The target is a Uma2 family endonuclease from Cyanophyceae, possibly a single domain of the full protein. Its site combines a helical face, a strand and neighbouring loops, where nonpolar side chains lie among charged ones. A 94-residue minibinder meets it with its second and third helices.

Target sequence: MNPQRSPHAATTQCASDYLRERLMGQVIVRVQLPITLPPDSEPEPEIAIVRLELRKDFDRHPQPEDVLFLAEVADSTLNGDRTRKAKLYAKANISEYWVLDVNKRQVLGFRRSNGDRYGEEFTLSENDSIELSTFQGIVFSTGQLFP

Starting binder sequence: SYEEMLRVIQKIQEILAEVKEMLERRRREAGGDEDEEERLERIQQQLDNVERVFKLFKKLLKKARDEGNDEMFDVYAVELHEEYFQAKYLKEKL

Computed backbone of the complex, before any changes:
Amino acid sequence: MNPQRSPHAATTQCASDYLRERLMGQVIVRVQLPITLPPDSEPEPEIAIVRLELRKDFDRHPQPEDVLFLAEVADSTLNGDRTRKAKLYAKANISEYWVLDVNKRQVLGFRRSNGDRYGEEFTLSENDSIELSTFQGIVFSTGQLFP
Amino acid sequence: SYEEMLRVIQKIQEILAEVKEMLERRRREAGGDEDEEERLERIQQQLDNVERVFKLFKKLLKKARDEGNDEMFDVYAVELHEEYFQAKYLKEKL
């Protein structure tokens, strides 16, 4: 039984559903599932967008070269997500990483990794729109990421 | 083929049913262990999402087959194989 979802769980569901709908047929959207980052970590990002492969055979978790976008959903974990996780993902050369701030209903975005840290940081409010760096021409409304 | 995918769908349903039962039992047994309760709650959220996505692509696969849309049928088949792998992953975590 799942009588109520926390704001965190509701945001994960809402954001992943929105991204999946807008990118249908082009990607796989994974929720709370592992990716493999060298040398030996397997985090479970809240949302991962990975390359769609028409092969029928899946025998390993996505590698950094498979990952087009990552997001974490933060209610009480904002500091860790914008510091520790951002460094982890930048070191893996994940090209774009967002933190969805449940409380402020804002996006903290990170782009342009140099292999150690992200060189671009930005904030989007609910009324903003943005294109993912990998999917130019597809506009996402920030407000639709949140329930 | 659709017949092959029906077998995949059946396997997903069986694994998800097993995961649901295992998770319910482990949650009842975990009372008072806050770390285990938190771990099981995260697995519950993962299971809920796999079930939602599985139901979506099961429906879309059938629609693509009924409409003769081979291209999208292949896409939805990949999505369902992904859900199969994810269901197995959840079972292994338990």

All structures and effects described here are computed, and remain unverified by experiment. Each variant is compared with the parent sequence, the best binder so far.

The first variant carries p.Asp48Leu and p.Asn49Val in the binder's second helix. The predicted verdict is a loss. Asp48 forms a salt bridge with target Arg5, whereas leucine finds no lasting partner. Val49 rests against target Val31 as asparagine did. The missing charge pair is a plausible cause, though binder Arg42 and Tyr89 also lose contacts.

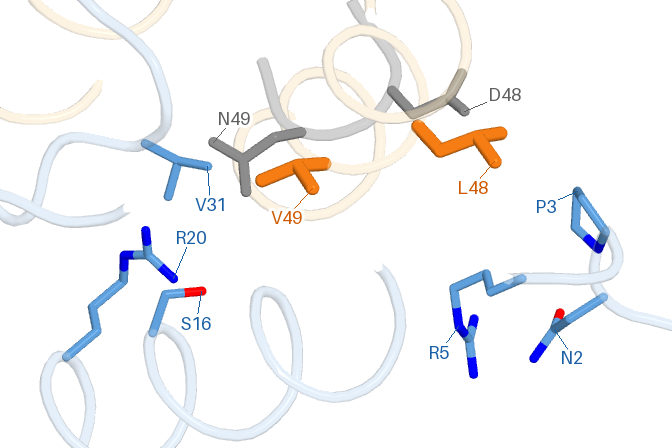
Substitutions p.Asp48Leu and p.Asn49Val near target Arg5 and Val31, with old side chains gray, new ones orange and target residues blue. Throughout, dashed lines are the polar contacts of just the one model drawn; the description keeps to bonds found in a majority of the models.

After p.Phe85Ala and p.Tyr89Gln in the third helix, the binder is predicted to hold the target far more loosely. Phe85 lies against target Phe58 and Asp59, while alanine only grazes Phe58. Tyr89 covers target Leu33, Pro34 and His61 and hydrogen-bonds to Glu44; glutamine retains only Leu33. Giving up both sets of contacts together probably explains the drop.

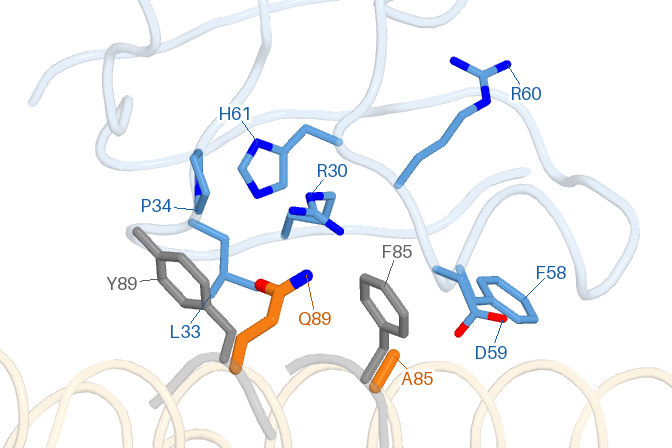
Substitutions p.Phe85Ala and p.Tyr89Gln near target Leu33, Pro34, Phe58 and His61.

Were the binder to take on p.Gln45Asp, p.Glu82Val and p.Phe85Glu, the expected result would be improved binding. Position 45 trades a hydrogen bond to target Gln32 for contact with Ala9. The salt bridge to target Arg30 passes from Glu82 to Glu85, leaving Val82 against target Ile28. Binder Val53 and Val78 gain contacts, while Arg42 loses some. The arrangement plausibly suits both the charged arginine and the nonpolar isoleucine, though no substitution earns credit alone. This variant becomes the parent sequence.

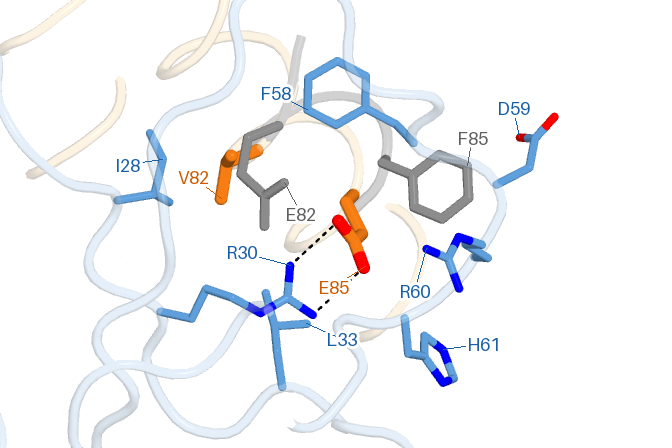
Substitutions p.Glu82Val and p.Phe85Glu near target Ile28, Arg30 and Leu33.

The next variant combines p.Val53Ile, p.Val78Ala and p.Tyr89His. The computed verdict is neutral. Ile53 makes less contact with target Arg20 than valine does, and Ala78 largely withdraws from target Ile28, Leu52 and Leu54. His89 preserves tyrosine's packing on target Leu33 and Pro34 and its hydrogen bond to Glu44. The parent sequence stays.

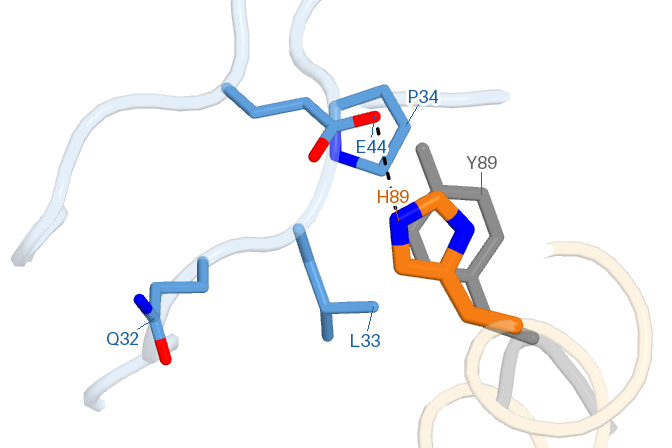
Substitution p.Tyr89His near target Leu33, Pro34 and Glu44.

With p.Gln46Leu and p.Tyr89Phe, the modelled grip is about as tight as the parent's. Leucine takes over glutamine's packing against target Gln32. Phenylalanine still covers target Leu33, Pro34 and Glu44, but lacks the hydroxyl that bonds to Glu44, suggesting that this bond is dispensable while the ring remains.

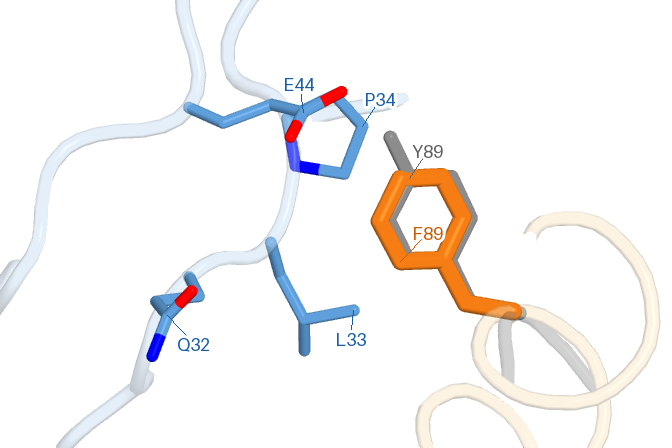
Substitution p.Tyr89Phe near target Leu33, Pro34 and Glu44.

Adopting p.Gln86Ala and p.Tyr89His would, by prediction, improve binding. Alanine surrenders glutamine's hydrogen bond to the backbone of target Val31 but still touches Leu33. Histidine reproduces tyrosine's contacts, including the bond to target Glu44. Smaller side chains may seat better around Leu33, but the contacts alone do not explain the gain. Both substitutions enter the parent sequence.

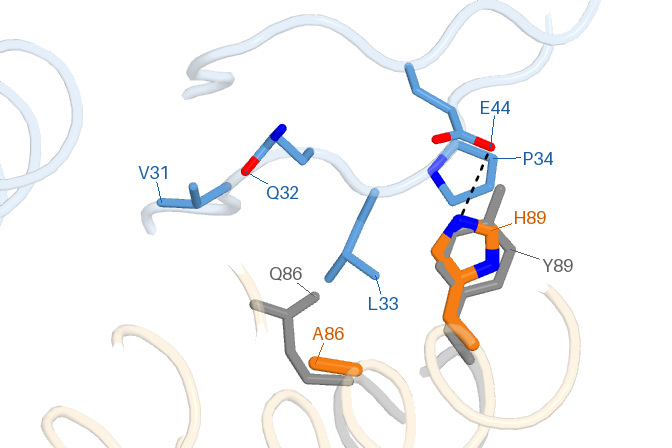
Substitutions p.Gln86Ala and p.Tyr89His near target Val31, Leu33 and Glu44.

Another variant brings together p.Lys62Glu, p.Val75Ala and p.His81Tyr. Its predicted effect is neutral. Position 62 has no stable target contact with either charge. Position 75 shifts from target Leu52 to Met24, and Tyr81 leans on target Phe58 as histidine does. Contacts gained and lost elsewhere may balance out.

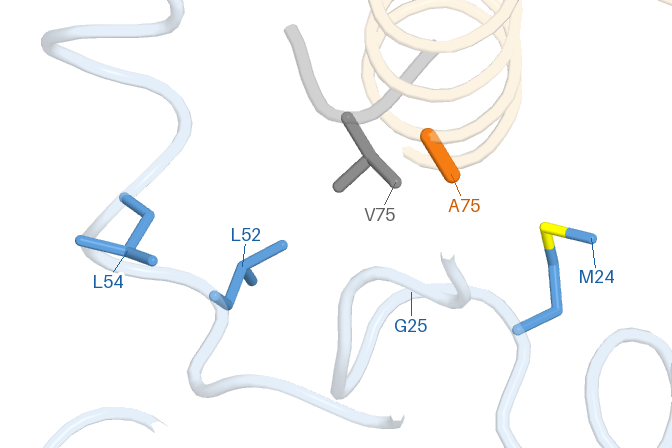
Substitution p.Val75Ala near target Met24 and Leu52.

After p.Glu38Ala, p.His81Tyr and p.Tyr84Leu, the binder is expected to hold on about as tightly as the parent sequence. Positions 38 and 84 do not steadily engage the target before or after. The larger ring at 81 meets target Phe58 without finding another partner.

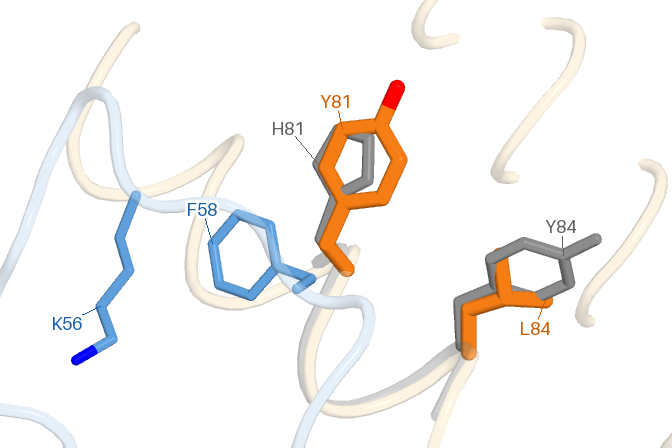
Substitutions p.His81Tyr and p.Tyr84Leu with target Lys56 and Phe58.

Were the binder to acquire p.Lys63Glu and p.Val78Ala, predicted binding would be essentially unchanged. Position 63 stays clear of the target. Val78 sits against target Ile28, Leu52 and Leu54, which alanine only brushes. Although this nonpolar cluster looks well matched to valine, filling it appears to matter little.

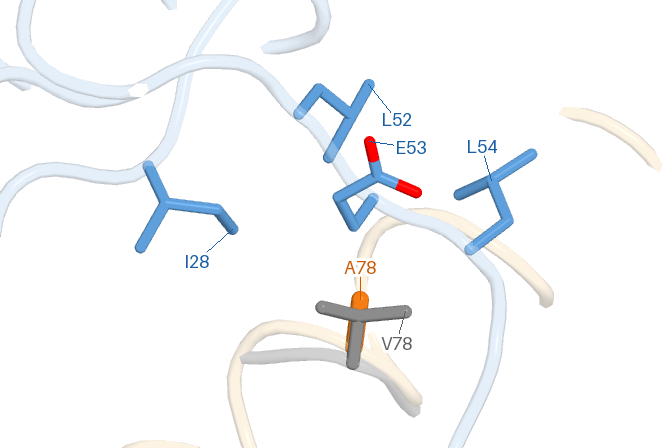
Substitution p.Val78Ala near target Ile28, Leu52 and Leu54.

A further variant carries p.Arg52His, p.Phe57Met and p.His81Gln. The modelled verdict is neutral. His52 replaces arginine's salt bridge to target Asp17 with a hydrogen bond and still meets Gln13. Met57 keeps only a light touch on target Arg20 and Met24, where phenylalanine packs. Gln81 maintains contact with target Phe58, so a ring seems unnecessary at 81.

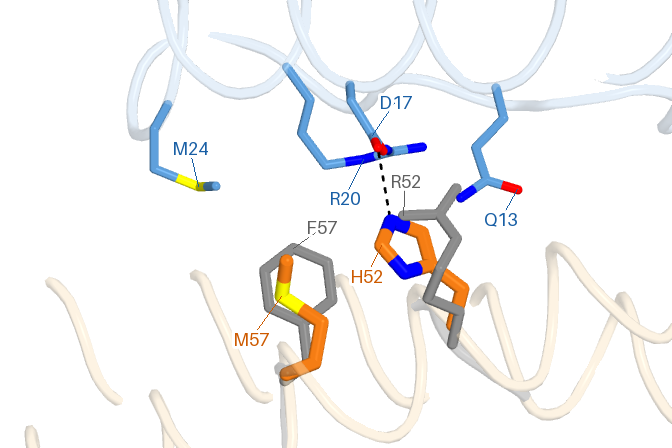
Substitutions p.Arg52His and p.Phe57Met near target Gln13, Asp17, Arg20 and Met24.

With p.Val53Asn and p.Ala86Gln, the computed hold on the target is much looser than the parent's. Val53 lies against target Arg20, which asparagine scarcely reaches. Gln86 touches target Leu33, as alanine does, without recovering its earlier backbone bond. Poorly satisfied polar groups may be costly here, and asparagine also favors helices less than most residues. The two substitutions' shares cannot be separated, and the parent sequence stays.

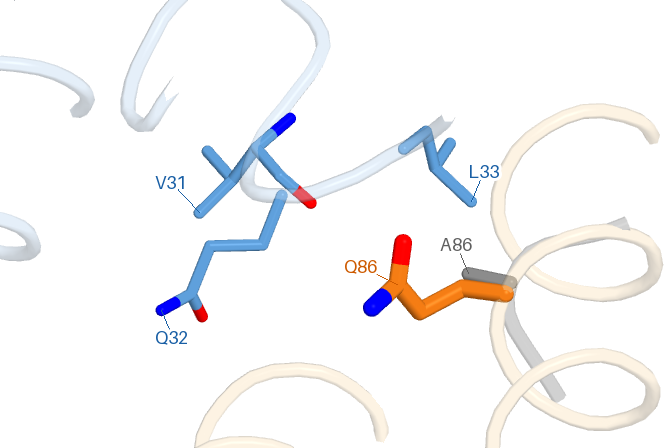
Substitution p.Ala86Gln near target Val31, Gln32 and Leu33.

Introducing p.Leu16Asn and p.His81Tyr would leave expected binding much the same. Position 16, in the binder's first helix, has no regular target partner in either form. Tyrosine again simply inherits histidine's contact with target Phe58.

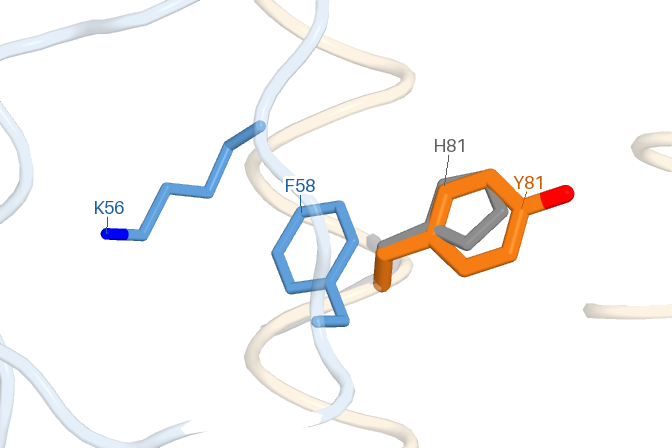
Substitution p.His81Tyr near target Lys56 and Phe58.

The next variant contains p.Gln46Ala, p.Phe57Leu and p.Asp74Glu. The predicted verdict is a loss. Ala46 gives up glutamine's hydrogen bond to the backbone of target Gln32 and most of its packing. Leu57 loses phenylalanine's hold on target Arg20 and Met24, and Glu74 has less contact with target Leu54 than aspartate has. Any of these could contribute, and new contacts between binder Arg42 and target His8 do not compensate.

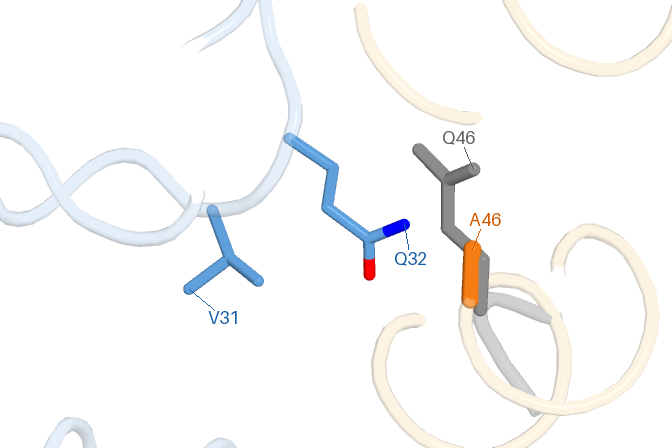
Substitution p.Gln46Ala near target Val31 and Gln32.

After p.Phe57Asn and p.Glu79Thr, the binder is modelled as holding on more loosely. Asn57 disengages from target Arg20 and Met24, although binder Met72 now reaches Met24. Thr79 only skims target Ile28, where the longer glutamate packs. Both variants that lose contact at 57 fare worse, which suggests that this contact matters, though neither isolates it.

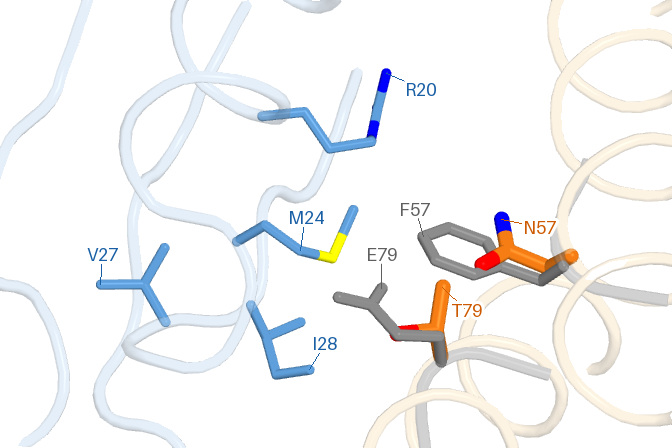
Substitutions p.Phe57Asn and p.Glu79Thr near target Arg20, Met24 and Ile28.

Were the binder to take on p.Arg52Lys, p.Val75Phe and p.His89Gln, no clear change in binding would be predicted. Lysine preserves the salt bridge to target Asp17 but leaves Gln13. Phe75 extends valine's contact with target Leu52 to Met24, Gly25 and Ile28, while binder Val82 loses Ile28. Gln89 keeps histidine's hydrogen bond to target Glu44 but sheds its packing. These gains and losses may cancel.

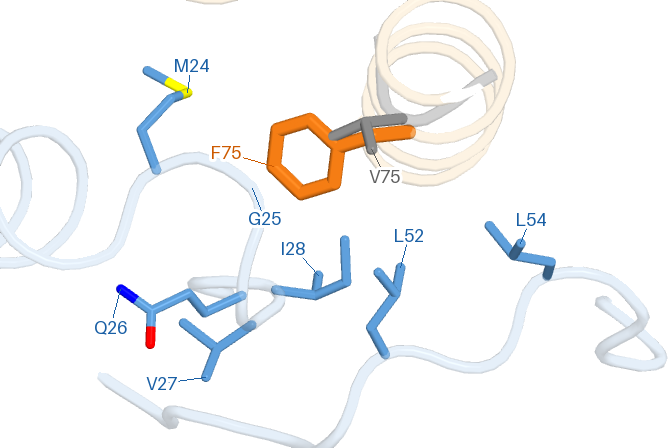
Substitution p.Val75Phe near target Met24, Gly25, Ile28 and Leu52.

Another variant pairs p.Lys20Ala with p.Glu85Leu. The computed verdict is neutral. Binder position 20 has no sustained target contact either way. Leu85 abandons glutamate's salt bridge to target Arg30 and settles against Phe58, so nonpolar packing can apparently stand in for the charge pair.

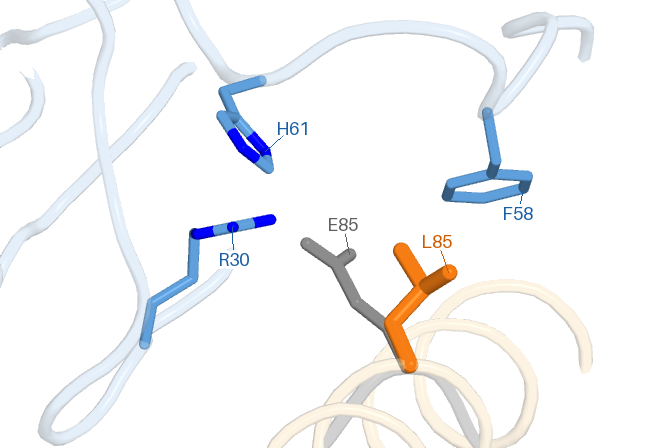
Substitution p.Glu85Leu near target Arg30 and Phe58.

The best design overall carries p.Gln45Asp, p.Glu82Val, p.Phe85Glu, p.Gln86Ala and p.Tyr89His. It is predicted to bind better than the starting sequence, with a confidently modelled interface.

Final binder sequence: SYEEMLRVIQKIQEILAEVKEMLERRRREAGGDEDEEERLERIQDQLDNVERVFKLFKKLLKKARDEGNDEMFDVYAVELHVEYEAAKHLKEKL

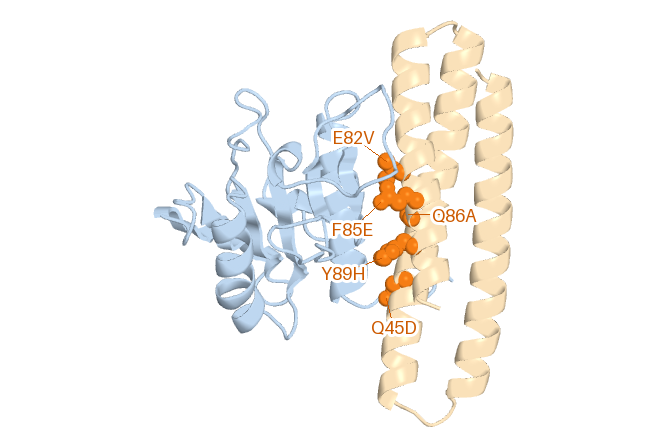
The whole final complex, with the target pale blue, the binder pale orange and the side chains that differ from the start as orange spheres.

For this target, the predictions favor a third helix with valine at 82 against target Ile28, a small residue at 86 beside target Leu33, and histidine at 89 reaching target Leu33, Pro34 and Glu44. Position 85 needs a partner, whether glutamate with target Arg30 or leucine with target Phe58. On the second helix, they favor Asp45 by target Ala9, a side chain at 46 long enough to pack on target Gln32, and a basic or hydrogen-bonding residue at 52 for target Asp17. Nonpolar residues suit 53, by target Arg20, and 57, where phenylalanine or methionine reaches target Arg20 and Met24. Positions 75, 78 and 81 appear tolerant.

The predictions disfavor stripping contacts from 85 and 89 together, pairing Asn53 with Gln86, and combinations that remove Asp48 or disengage position 57. Because every variant changes several residues, these preferences are firmer for the combinations than for any single position.